# Reading a nanobody interface against a bacterial YHS domain protein

The target is a bacterial YHS domain-containing protein, or possibly one domain of it, and the binder is a 121-residue nanobody.

Target sequence: MKGDENDPDEFSVVENKKIYFCCGSCVSKFDENQAYYIKAIPELQKKFTDAELKKIGVDKVELLEQRFCPIYPERIINPNSKTIEYKGKTIYLWSSSAARRWARDADRYYEEAVNAGILK

Starting nanobody: EVQLVESGGGTVQPGGSLRLSCEVSGTEIIFYDMGWDRQAPGKQRELVATIINFGRTEYADSVKGRFAISRDKDKNTVYLEMNNLKPEDTAVYYCDVELSIMGLRDRTRSWGQGTQVTVSS

In silico complex, binder last:
């Protein structure tokens, strides 16, 4: 869809249910690890029965200690997300763009993320 | 199901202070944008304060410098500190949450039943 702020076709399908997103990058990330994101977001779990959640593999998911990207805090990272090392800690980041922004001012972003409760 | 329970309202003299609380159950508040609205008798409902899920706050001009919104993720609770209260702050105050995570288009919104704040001399 060209030039439209809203794209009605941005969705993923899980157990014959559509899950709609604002943008293609969110759909792509969700589709990389559907079970992880369904585990991480209780409002998504509510769309499925216990049998469906088991079929998807939600019961096998272990969530990372870090839940959110420090650069894009409304984005949930997953085990395959980009990482960067910072003072002996592994920091997960949403994207290569997030990694570039982090690298420009890592100490400031780290302090902000700790204050926001995203990092420890 | 998401439930919101407001508390902390009451009657106070002008210049006084109150702290409103909104306890959320059935979800974690980290997935939501949160806010307080108010409605006085005969008036339209107005936005008072908003906190997005990672800390940015916004306030109505009429309360800036006097009110502060905050949250406690461990207690799953949103607060409104109200200082230097004026008679025009008299209203029913409502807590609200709006789902805002992962770019989900589902932005389910929920409100509490409200708590009365009365500022009178």
């Amino acid at each position: 869809m060209k030039g439209d702020e809203n794209d009605p076709d941005e969705f993923s399908v899980v157990e014959n249910k559509k899950i709609y997103f604002c943008c293609g990058s969110c759909v792509s990330k969700f589709d990389e690890n559907q079970a992880y994101y369904i585990k991480a977001i209780p409002e998504l779990q509510k769309k499925f029965t216990d049998a469906e959640l088991k079929k998807i593999g939600v019961d096998k998911v272990e969530l990372l200690e870090q839940r959110f990207c420090p650069i894009y805090p409304e984005r949930i990272i997953n085990p395959n997300s980009k990482t960067i090392e910072y003072k002996g800690k592994t920091i997960y980041l949403w994207s290569s763009s997030a990694a570039r922004r982090w690298a420009r001012d890592a100490d400031r972003y780290y302090e902000e993320a700790v204050n926001a409760g995203i990092l420890k | 199901e998401v439930q919101l329970v407001e508390s902390g309202g009451g009657t106070v003299q002008p210049g006084g202070s109150l702290r409103l609380s909104c306890e959320v159950s059935g979800t974690e508040i980290i997935f939501y944008d949160m806010g307080w609205d108010r409605q006085a008798p005969g008036k339209q409902r107005e936005l008072v304060a908003t906190i997005i899920n990672f800390g940015r706050t916004e306030y109505a001009d009429s309360v800036k410098g006097r009110f502060a919104i905050s949250r406690d993720k461990d207690k799953n609770t949103v607060y409104l500190e109200m200082n230097n209260l004026k008679p025009e702050d008299t209203a029913v105050y409502y807590c609200d949450v709006e789902l805002s995570i992962m770019g989900l288009r589902d932005r389910t919104r929920s409100w509490g039943q409200g708590t009365q704040v009365t500022v009178s001399s």

Residues are numbered sequentially along each chain, without an antibody numbering scheme. Every structure and every effect of a substitution is inferred from computer predictions, with nothing measured.

The starting design touches the target with all three binding loops. CDR1 lies against target Pro42, Glu43 and Phe68, while Phe54 of CDR2 rests on target Phe68, Pro73, Glu74 and Ile118. CDR3 reaches furthest. Its Met102 nestles among target Tyr37, Ile41, Arg75, Ile76 and Trp94, its backbone hydrogen-bonds to target Tyr20, Cys22 and Glu74, and its Asp106 forms a salt bridge with target Lys47.

Each mutant is made from the incumbent, the best design so far, and compared with it.

## 1. p.Tyr32Phe

The predicted interaction between the target and the p.Tyr32Phe mutant is essentially unaffected. In CDR1, Tyr32 hydrogen-bonds to target Glu43, whereas phenylalanine, lacking the hydroxyl, simply leans against it. That bond appears dispensable while the ring remains. The starting design stays the incumbent.

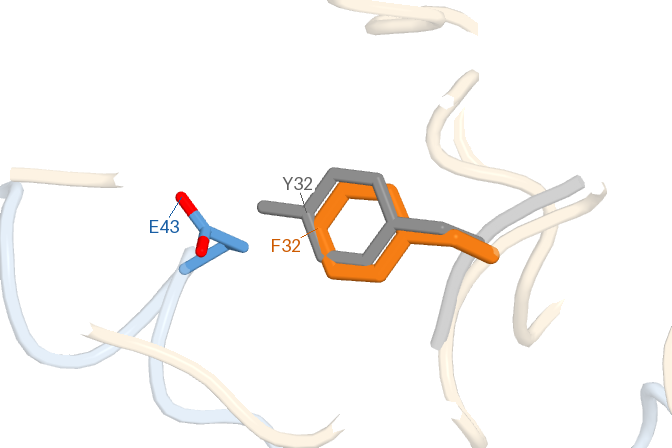
The p.Tyr32Phe substitution beside target Glu43, with the old side chain gray, the new one orange and target residues blue. Here and below, any dashes link polar atoms that lie close in one sampled model; some don't hold up in repeat predictions, and the text doesn't count them.

## 2. p.Phe31Val, p.Leu99Pro and p.Leu104Asp

With p.Phe31Val, p.Leu99Pro and p.Leu104Asp together, modelled binding suffers badly, and no reliable pose emerges. The original residues touch target Pro42, Glu43, and Phe21 and Leu44, respectively. A smaller side chain, a constrained backbone or a charge on a greasy surface could each be responsible. None is kept.

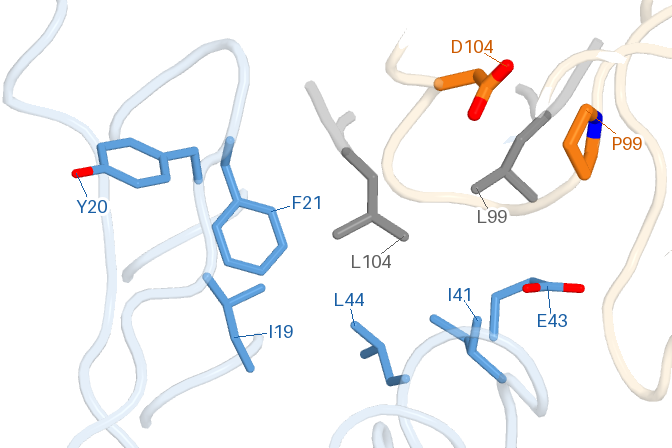
The p.Leu104Asp and p.Leu99Pro substitutions overlaid on the earlier pose, near target Phe21, Ile41, Glu43 and Leu44.

## 3. p.Met34Thr

Under p.Met34Thr, predicted affinity goes up. Neither residue at this CDR1 position makes lasting contact with the target, so the contacts do not explain the gain, though an indirect effect on loop shape is possible. This mutant becomes the incumbent.

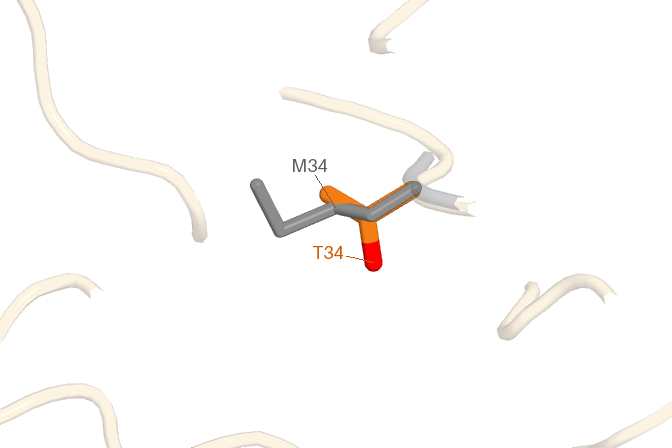
The p.Met34Thr substitution, with no target residue near enough to draw.

## 4. p.Phe54Leu and p.Gly103Glu

The model estimates that p.Phe54Leu with p.Gly103Glu greatly diminishes binding. Leu54 keeps target Pro73 but loses Phe68. Glu103 retains the backbone bond to target Cys22, adding contact with Cys23 and Cys26 and a salt bridge to Arg75. Those additions may not repay the lost aromatic packing, or may themselves strain the loop. Both substitutions are dropped.

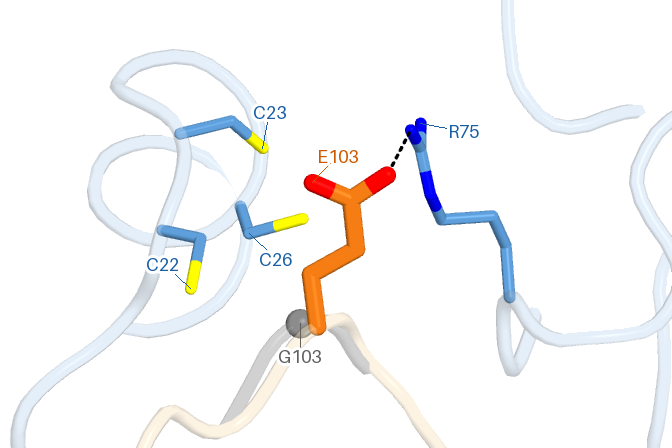
The p.Gly103Glu substitution among target Cys22, Cys23, Cys26 and Arg75.

## 5. p.Phe31Tyr

The computed interaction with the target suffers in the p.Phe31Tyr mutant. Phe31 sits against target Pro42 and Phe68. Tyrosine keeps Pro42 and hydrogen-bonds to target Arg67 and the Ala40 backbone, but lets go of Phe68. Here the polar bonds seem a poor trade for ring packing, and Phe31 stays.

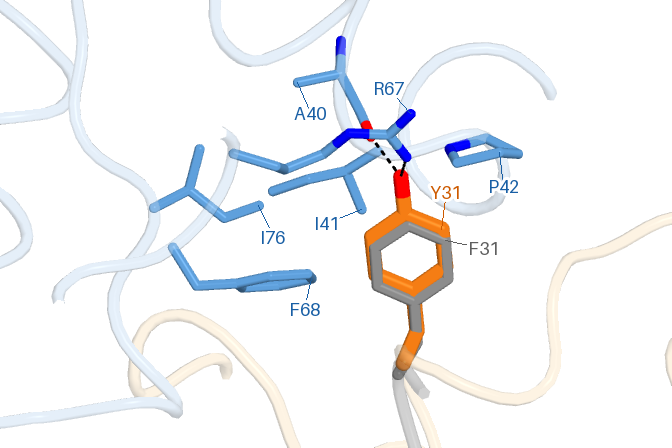
The p.Phe31Tyr substitution near target Ala40, Pro42, Arg67 and Phe68.

## 6. p.Gly26Arg, p.Thr27Gly and p.Gly103Thr

When p.Gly26Arg, p.Thr27Gly and p.Gly103Thr are combined, predicted binding falls sharply and the pose becomes uncertain. Binder Gly26 and Thr27 only graze target Lys46 and Glu43, while Gly103 bonds to the Cys22 backbone. Arginine might repel the lysine, or branched threonine might distort CDR3, but the causes cannot be separated. The incumbent stands.

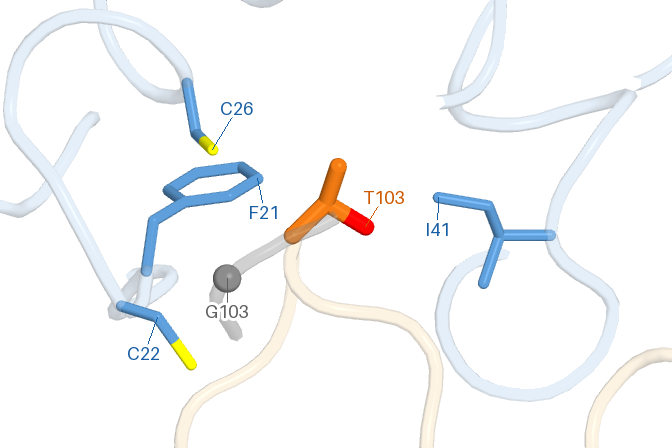
The p.Gly103Thr substitution near target Phe21, Cys22, Cys26 and Ile41.

## 7. p.Asn53Leu

Under p.Asn53Leu, expected affinity goes down. Asn53 in CDR2 just brushes target Glu74, and leucine settles more fully against it. Closer contact is not enough in this setting, and the contacts offer no clear reason for the loss. The mutant is set aside.

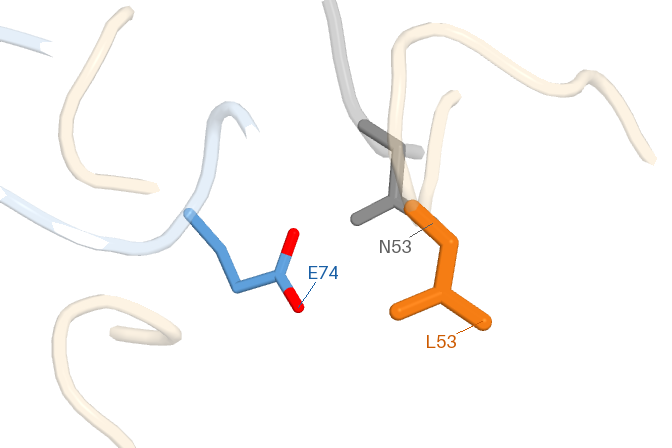
The p.Asn53Leu substitution beside target Glu74.

## 8. p.Phe31Gly

The model indicates that p.Phe31Gly weakens binding. Removing the ring gives up target Pro42 and leaves only a glancing touch on Phe68. This nonpolar patch probably needs a sizeable side chain to cover it, so Phe31 again remains.

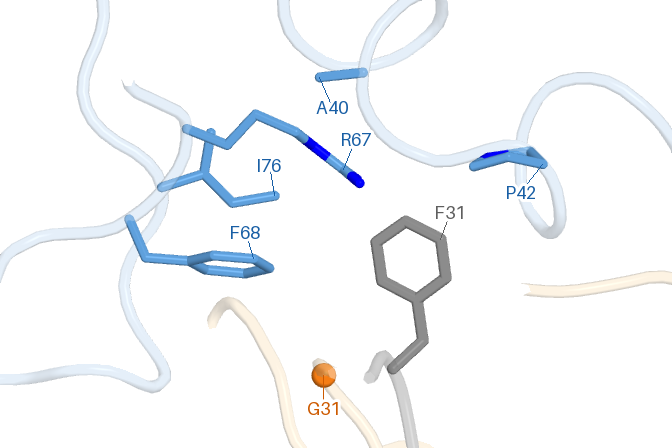
The p.Phe31Gly substitution near target Pro42, Phe68 and Ile76.

## 9. p.Glu28Pro and p.Leu99Arg

The predicted interaction suffers heavily in the mutant carrying p.Glu28Pro and p.Leu99Arg, which finds no dependable pose. In the incumbent, Glu28 forms a salt bridge with target Arg67 and Leu99 rests on target Glu43. Proline cannot supply that bridge, and any attraction between the new arginine and Glu43 fails to rescue the pair. Neither is retained.

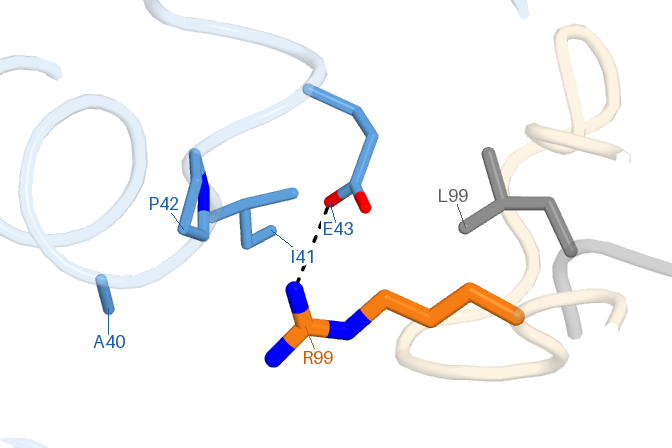
The p.Leu99Arg substitution near target Ala40, Ile41, Pro42 and Glu43.

## 10. p.Tyr32Ile and p.Phe54Tyr

For p.Tyr32Ile with p.Phe54Tyr, computed binding is far poorer, with no trustworthy placement of the nanobody. Isoleucine removes the ring beside target Glu43, while tyrosine adds a hydroxyl to the ring that lies on target Phe68 and Pro73. Either could disturb the fit, and both are discarded.

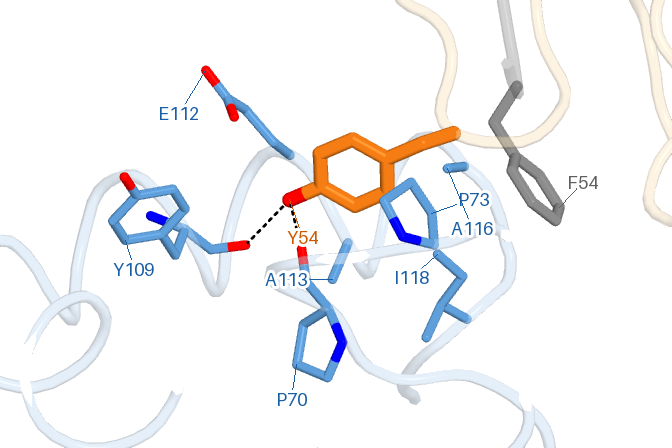
The p.Phe54Tyr substitution near target Pro73, Tyr109, Ala116 and Ile118.

## 11. p.Tyr32Phe, p.Ser100Asn and p.Ile101Val

Under p.Tyr32Phe, p.Ser100Asn and p.Ile101Val, predicted affinity rises. Phe32 again swaps a hydrogen bond for packing against target Glu43. Asn100 skims target Glu74, as serine does, and also Met1. The shorter Val101 keeps target Ile76 but exchanges Phe68 and Glu74 for Ile41.

Since p.Tyr32Phe alone makes little difference in the starting design, the CDR3 changes may matter more, perhaps by reseating the loop, but neither is tested separately. All three join Thr34 in the new incumbent.

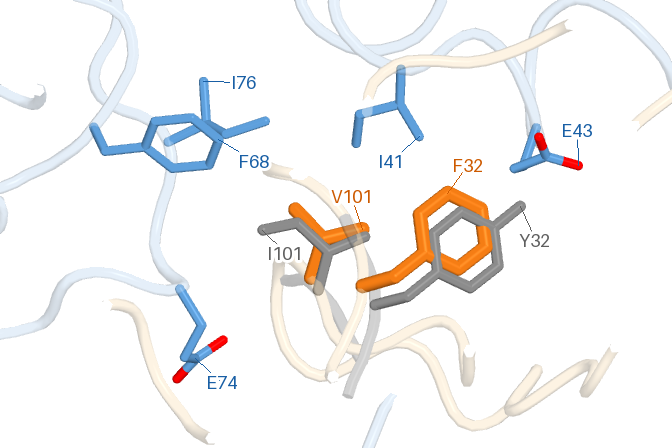
The p.Ile101Val and p.Tyr32Phe substitutions near target Ile41, Glu43, Phe68, Glu74 and Ile76.

## 12. p.Met102Lys and p.Leu104Lys

The model estimates that p.Met102Lys with p.Leu104Lys severely diminishes binding, and it cannot place the mutant convincingly. Met102 occupies the largely nonpolar pocket around target Tyr37, Ile41, Ile76 and Trp94, and Leu104 covers target Phe21 and Leu44. Burying charged lysines on these surfaces is likely costly, though each one's share is unknown. The incumbent is unchanged.

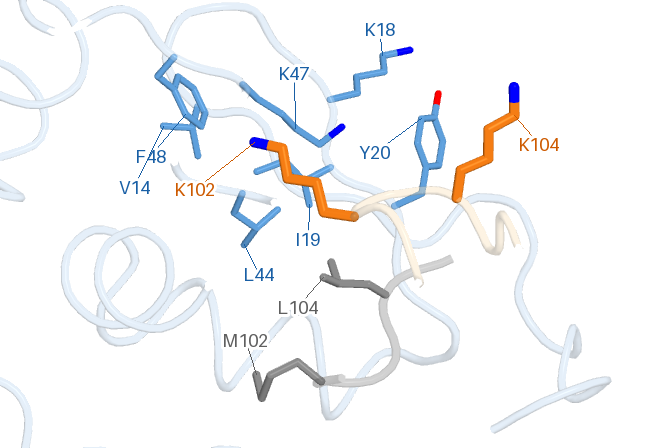
The p.Met102Lys and p.Leu104Lys substitutions overlaid on the earlier pose, near target Ile19, Tyr20, Leu44 and Lys47.

## 13. p.Gly26Ala

The modelled interaction between the target and the p.Gly26Ala mutant is about the same. Both residues hydrogen-bond to target Lys46 through their backbone, so the added methyl seems to matter little. Gly26 stays.

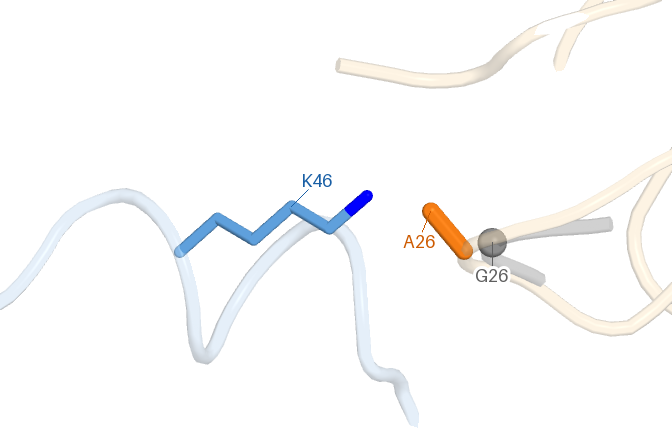
The p.Gly26Ala substitution beside target Lys46.

## 14. p.Phe31Tyr and p.Glu98Arg

With p.Phe31Tyr and p.Glu98Arg, predicted binding is largely unaffected. Tyr31 again bonds to target Ala40 and Arg67, and this time keeps Phe68 as well as Pro42, though it loses Ile76. Position 98 has no persistent target contact either way, while binder Lys73 newly meets target Gly117.

Keeping Phe68 may explain why tyrosine is tolerated here, but the background and the accompanying substitution also differ from mutant 5. Neither change is carried forward.

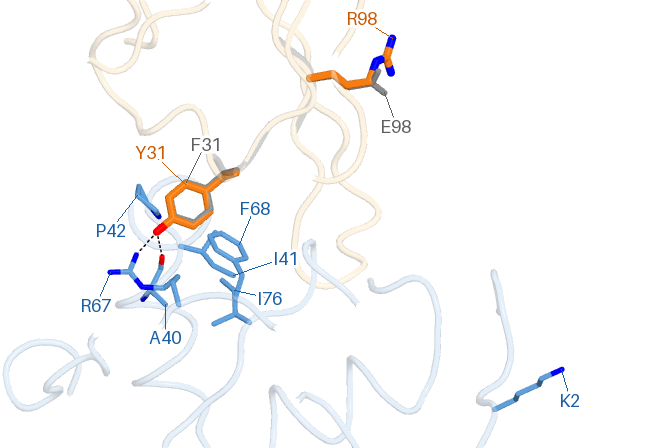
The p.Phe31Tyr and p.Glu98Arg substitutions, with target Lys2, Ala40, Pro42, Arg67 and Phe68.

## 15. p.Asn53Leu and p.Gly55Thr

Under p.Asn53Leu and p.Gly55Thr, computed affinity goes up. Leu53 turns light touches on target Pro73 and Glu74 into packing against Glu74, and Thr55 reaches Pro73, where glycine has no steady partner. Binder Leu104 also picks up target Ile41.

Leucine alone is unfavorable in mutant 7, so Thr55, the pairing or the changed background may make the difference. Both substitutions enter the incumbent.

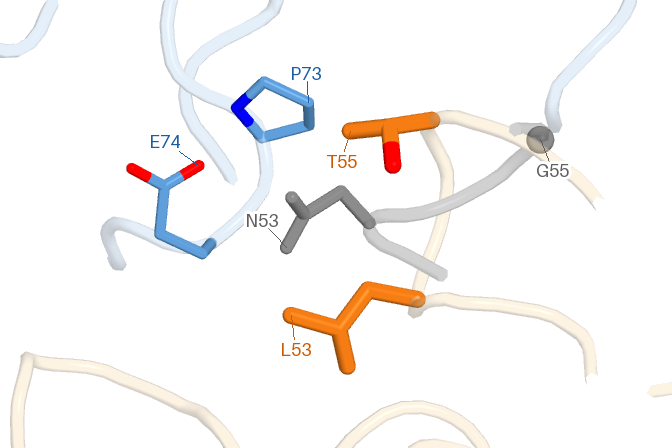
The p.Asn53Leu and p.Gly55Thr substitutions beside target Pro73 and Glu74.

## 16. p.Gly103Phe and p.Leu104Val

The model predicts that p.Gly103Phe with p.Leu104Val sharply reduces binding. Phe103 keeps the backbone bond to target Cys22 and spreads across Phe21, Cys26, Lys29, Tyr37 and Trp94. Meanwhile, binder Met102 loses target Ile41 and Trp94, and Val104 loses Phe21 and Ile41, keeping only Leu44. The ring may be displacing its neighbor while valine falls short. Both are rejected.

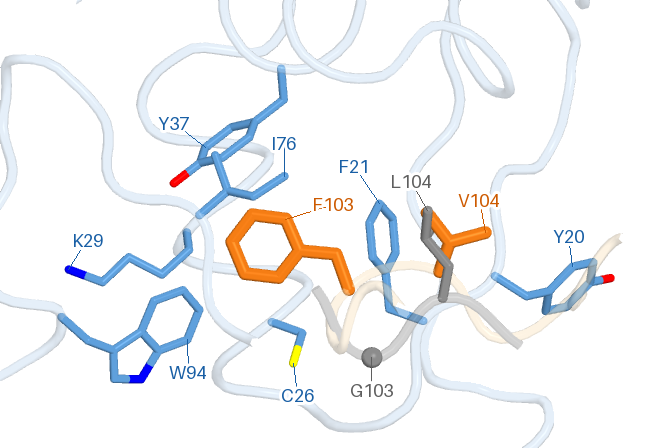
The p.Gly103Phe and p.Leu104Val substitutions near target Phe21, Cys26, Lys29, Tyr37 and Trp94.

## 17. p.Gly103Tyr and p.Arg105Ser

The predicted interaction suffers in the mutant with p.Gly103Tyr and p.Arg105Ser. Tyr103 keeps the bond to target Cys22, adds Cys23, Cys26 and Arg75, and hydrogen-bonds to Glu74. Ser105 holds target Tyr20 but gives up arginine's bonds to the backbone of Asn6, Asp7 and Phe21. Binder Leu104 also loses target Ile41. These losses plausibly outweigh the new contacts, and the incumbent stands.

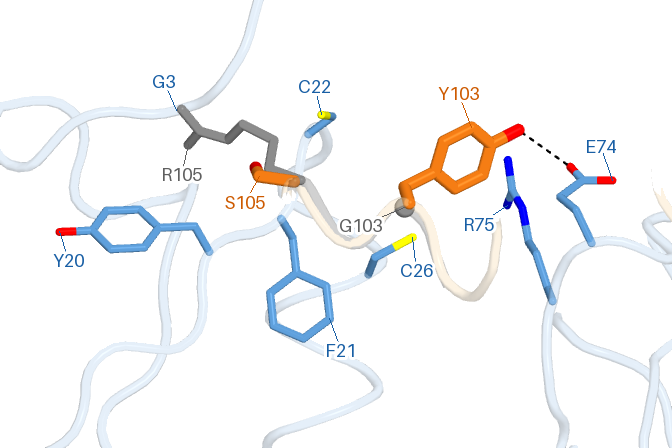
The p.Arg105Ser and p.Gly103Tyr substitutions near target Tyr20, Phe21, Cys22, Glu74 and Arg75.

## 18. p.Phe32Leu

For p.Phe32Leu, modelled binding drops steeply. Phe32 lies against target Glu43, but leucine holds no stable contact. With tyrosine and phenylalanine performing alike, and isoleucine appearing in a poor mutant, this site seems to need an aromatic ring. Phe32 stays.

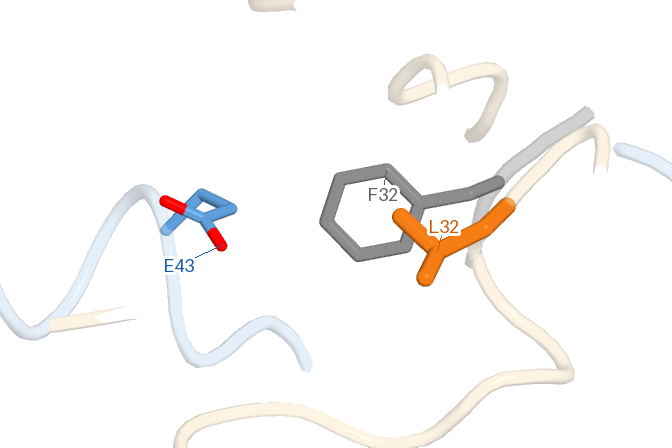
The p.Phe32Leu substitution beside target Glu43.

## What this target wants from a binder

The best design is mutant 15, which carries p.Tyr32Phe, p.Met34Thr, p.Asn53Leu, p.Gly55Thr, p.Ser100Asn and p.Ile101Val. It has a confidently modelled interface and is predicted to bind far better than the start.

Final nanobody: EVQLVESGGGTVQPGGSLRLSCEVSGTEIIFFDTGWDRQAPGKQRELVATIILFTRTEYADSVKGRFAISRDKDKNTVYLEMNNLKPEDTAVYYCDVELNVMGLRDRTRSWGQGTQVTVSS

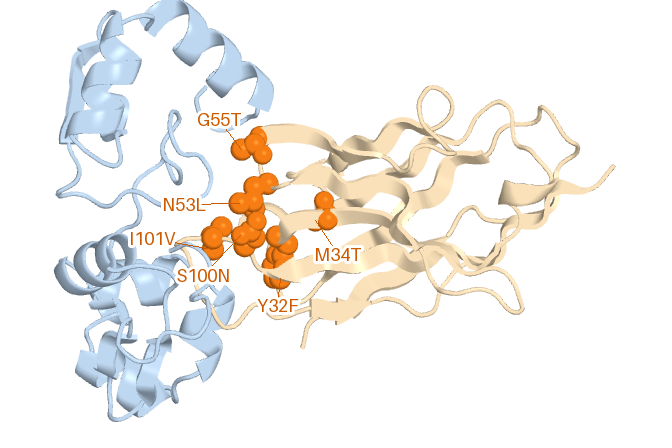
The final complex, with the target pale blue, the binder pale orange and side chains that differ from the start as orange spheres.

In CDR3, the predictions favor nonpolar Met102 in the pocket by target Tyr37 and Trp94, and Leu104 over target Phe21, Ile41 and Leu44. Between them, Gly103 bonds to the target backbone, while the long Arg105 side chain reaches backbone groups at target Asn6, Asp7 and Phe21. Every mutant altering these positions fares worse, though always with several substitutions at once.

In CDR1, the predictions favor aromatic rings at 31, over target Pro42 and Phe68, and at 32, beside target Glu43. Thr34 helps without steadily touching the target. In CDR2, they favor keeping Phe54 on target Phe68 and Pro73, flanked by Leu53 and Thr55 as a pair. Asn100 and Val101 likewise earn their place only within a group. Binder Glu28 and Asp106 offer negative charges to target Arg67 and Lys47, although their individual value is untested.

The predictions argue against removing the CDR1 rings and, less directly, against charges at 102 or 104, bulk at 103 and replacing Leu99. Above all, they favor preserving the nonpolar packing, since new hydrogen bonds and salt bridges repeatedly fail to bring a gain when existing contacts are lost.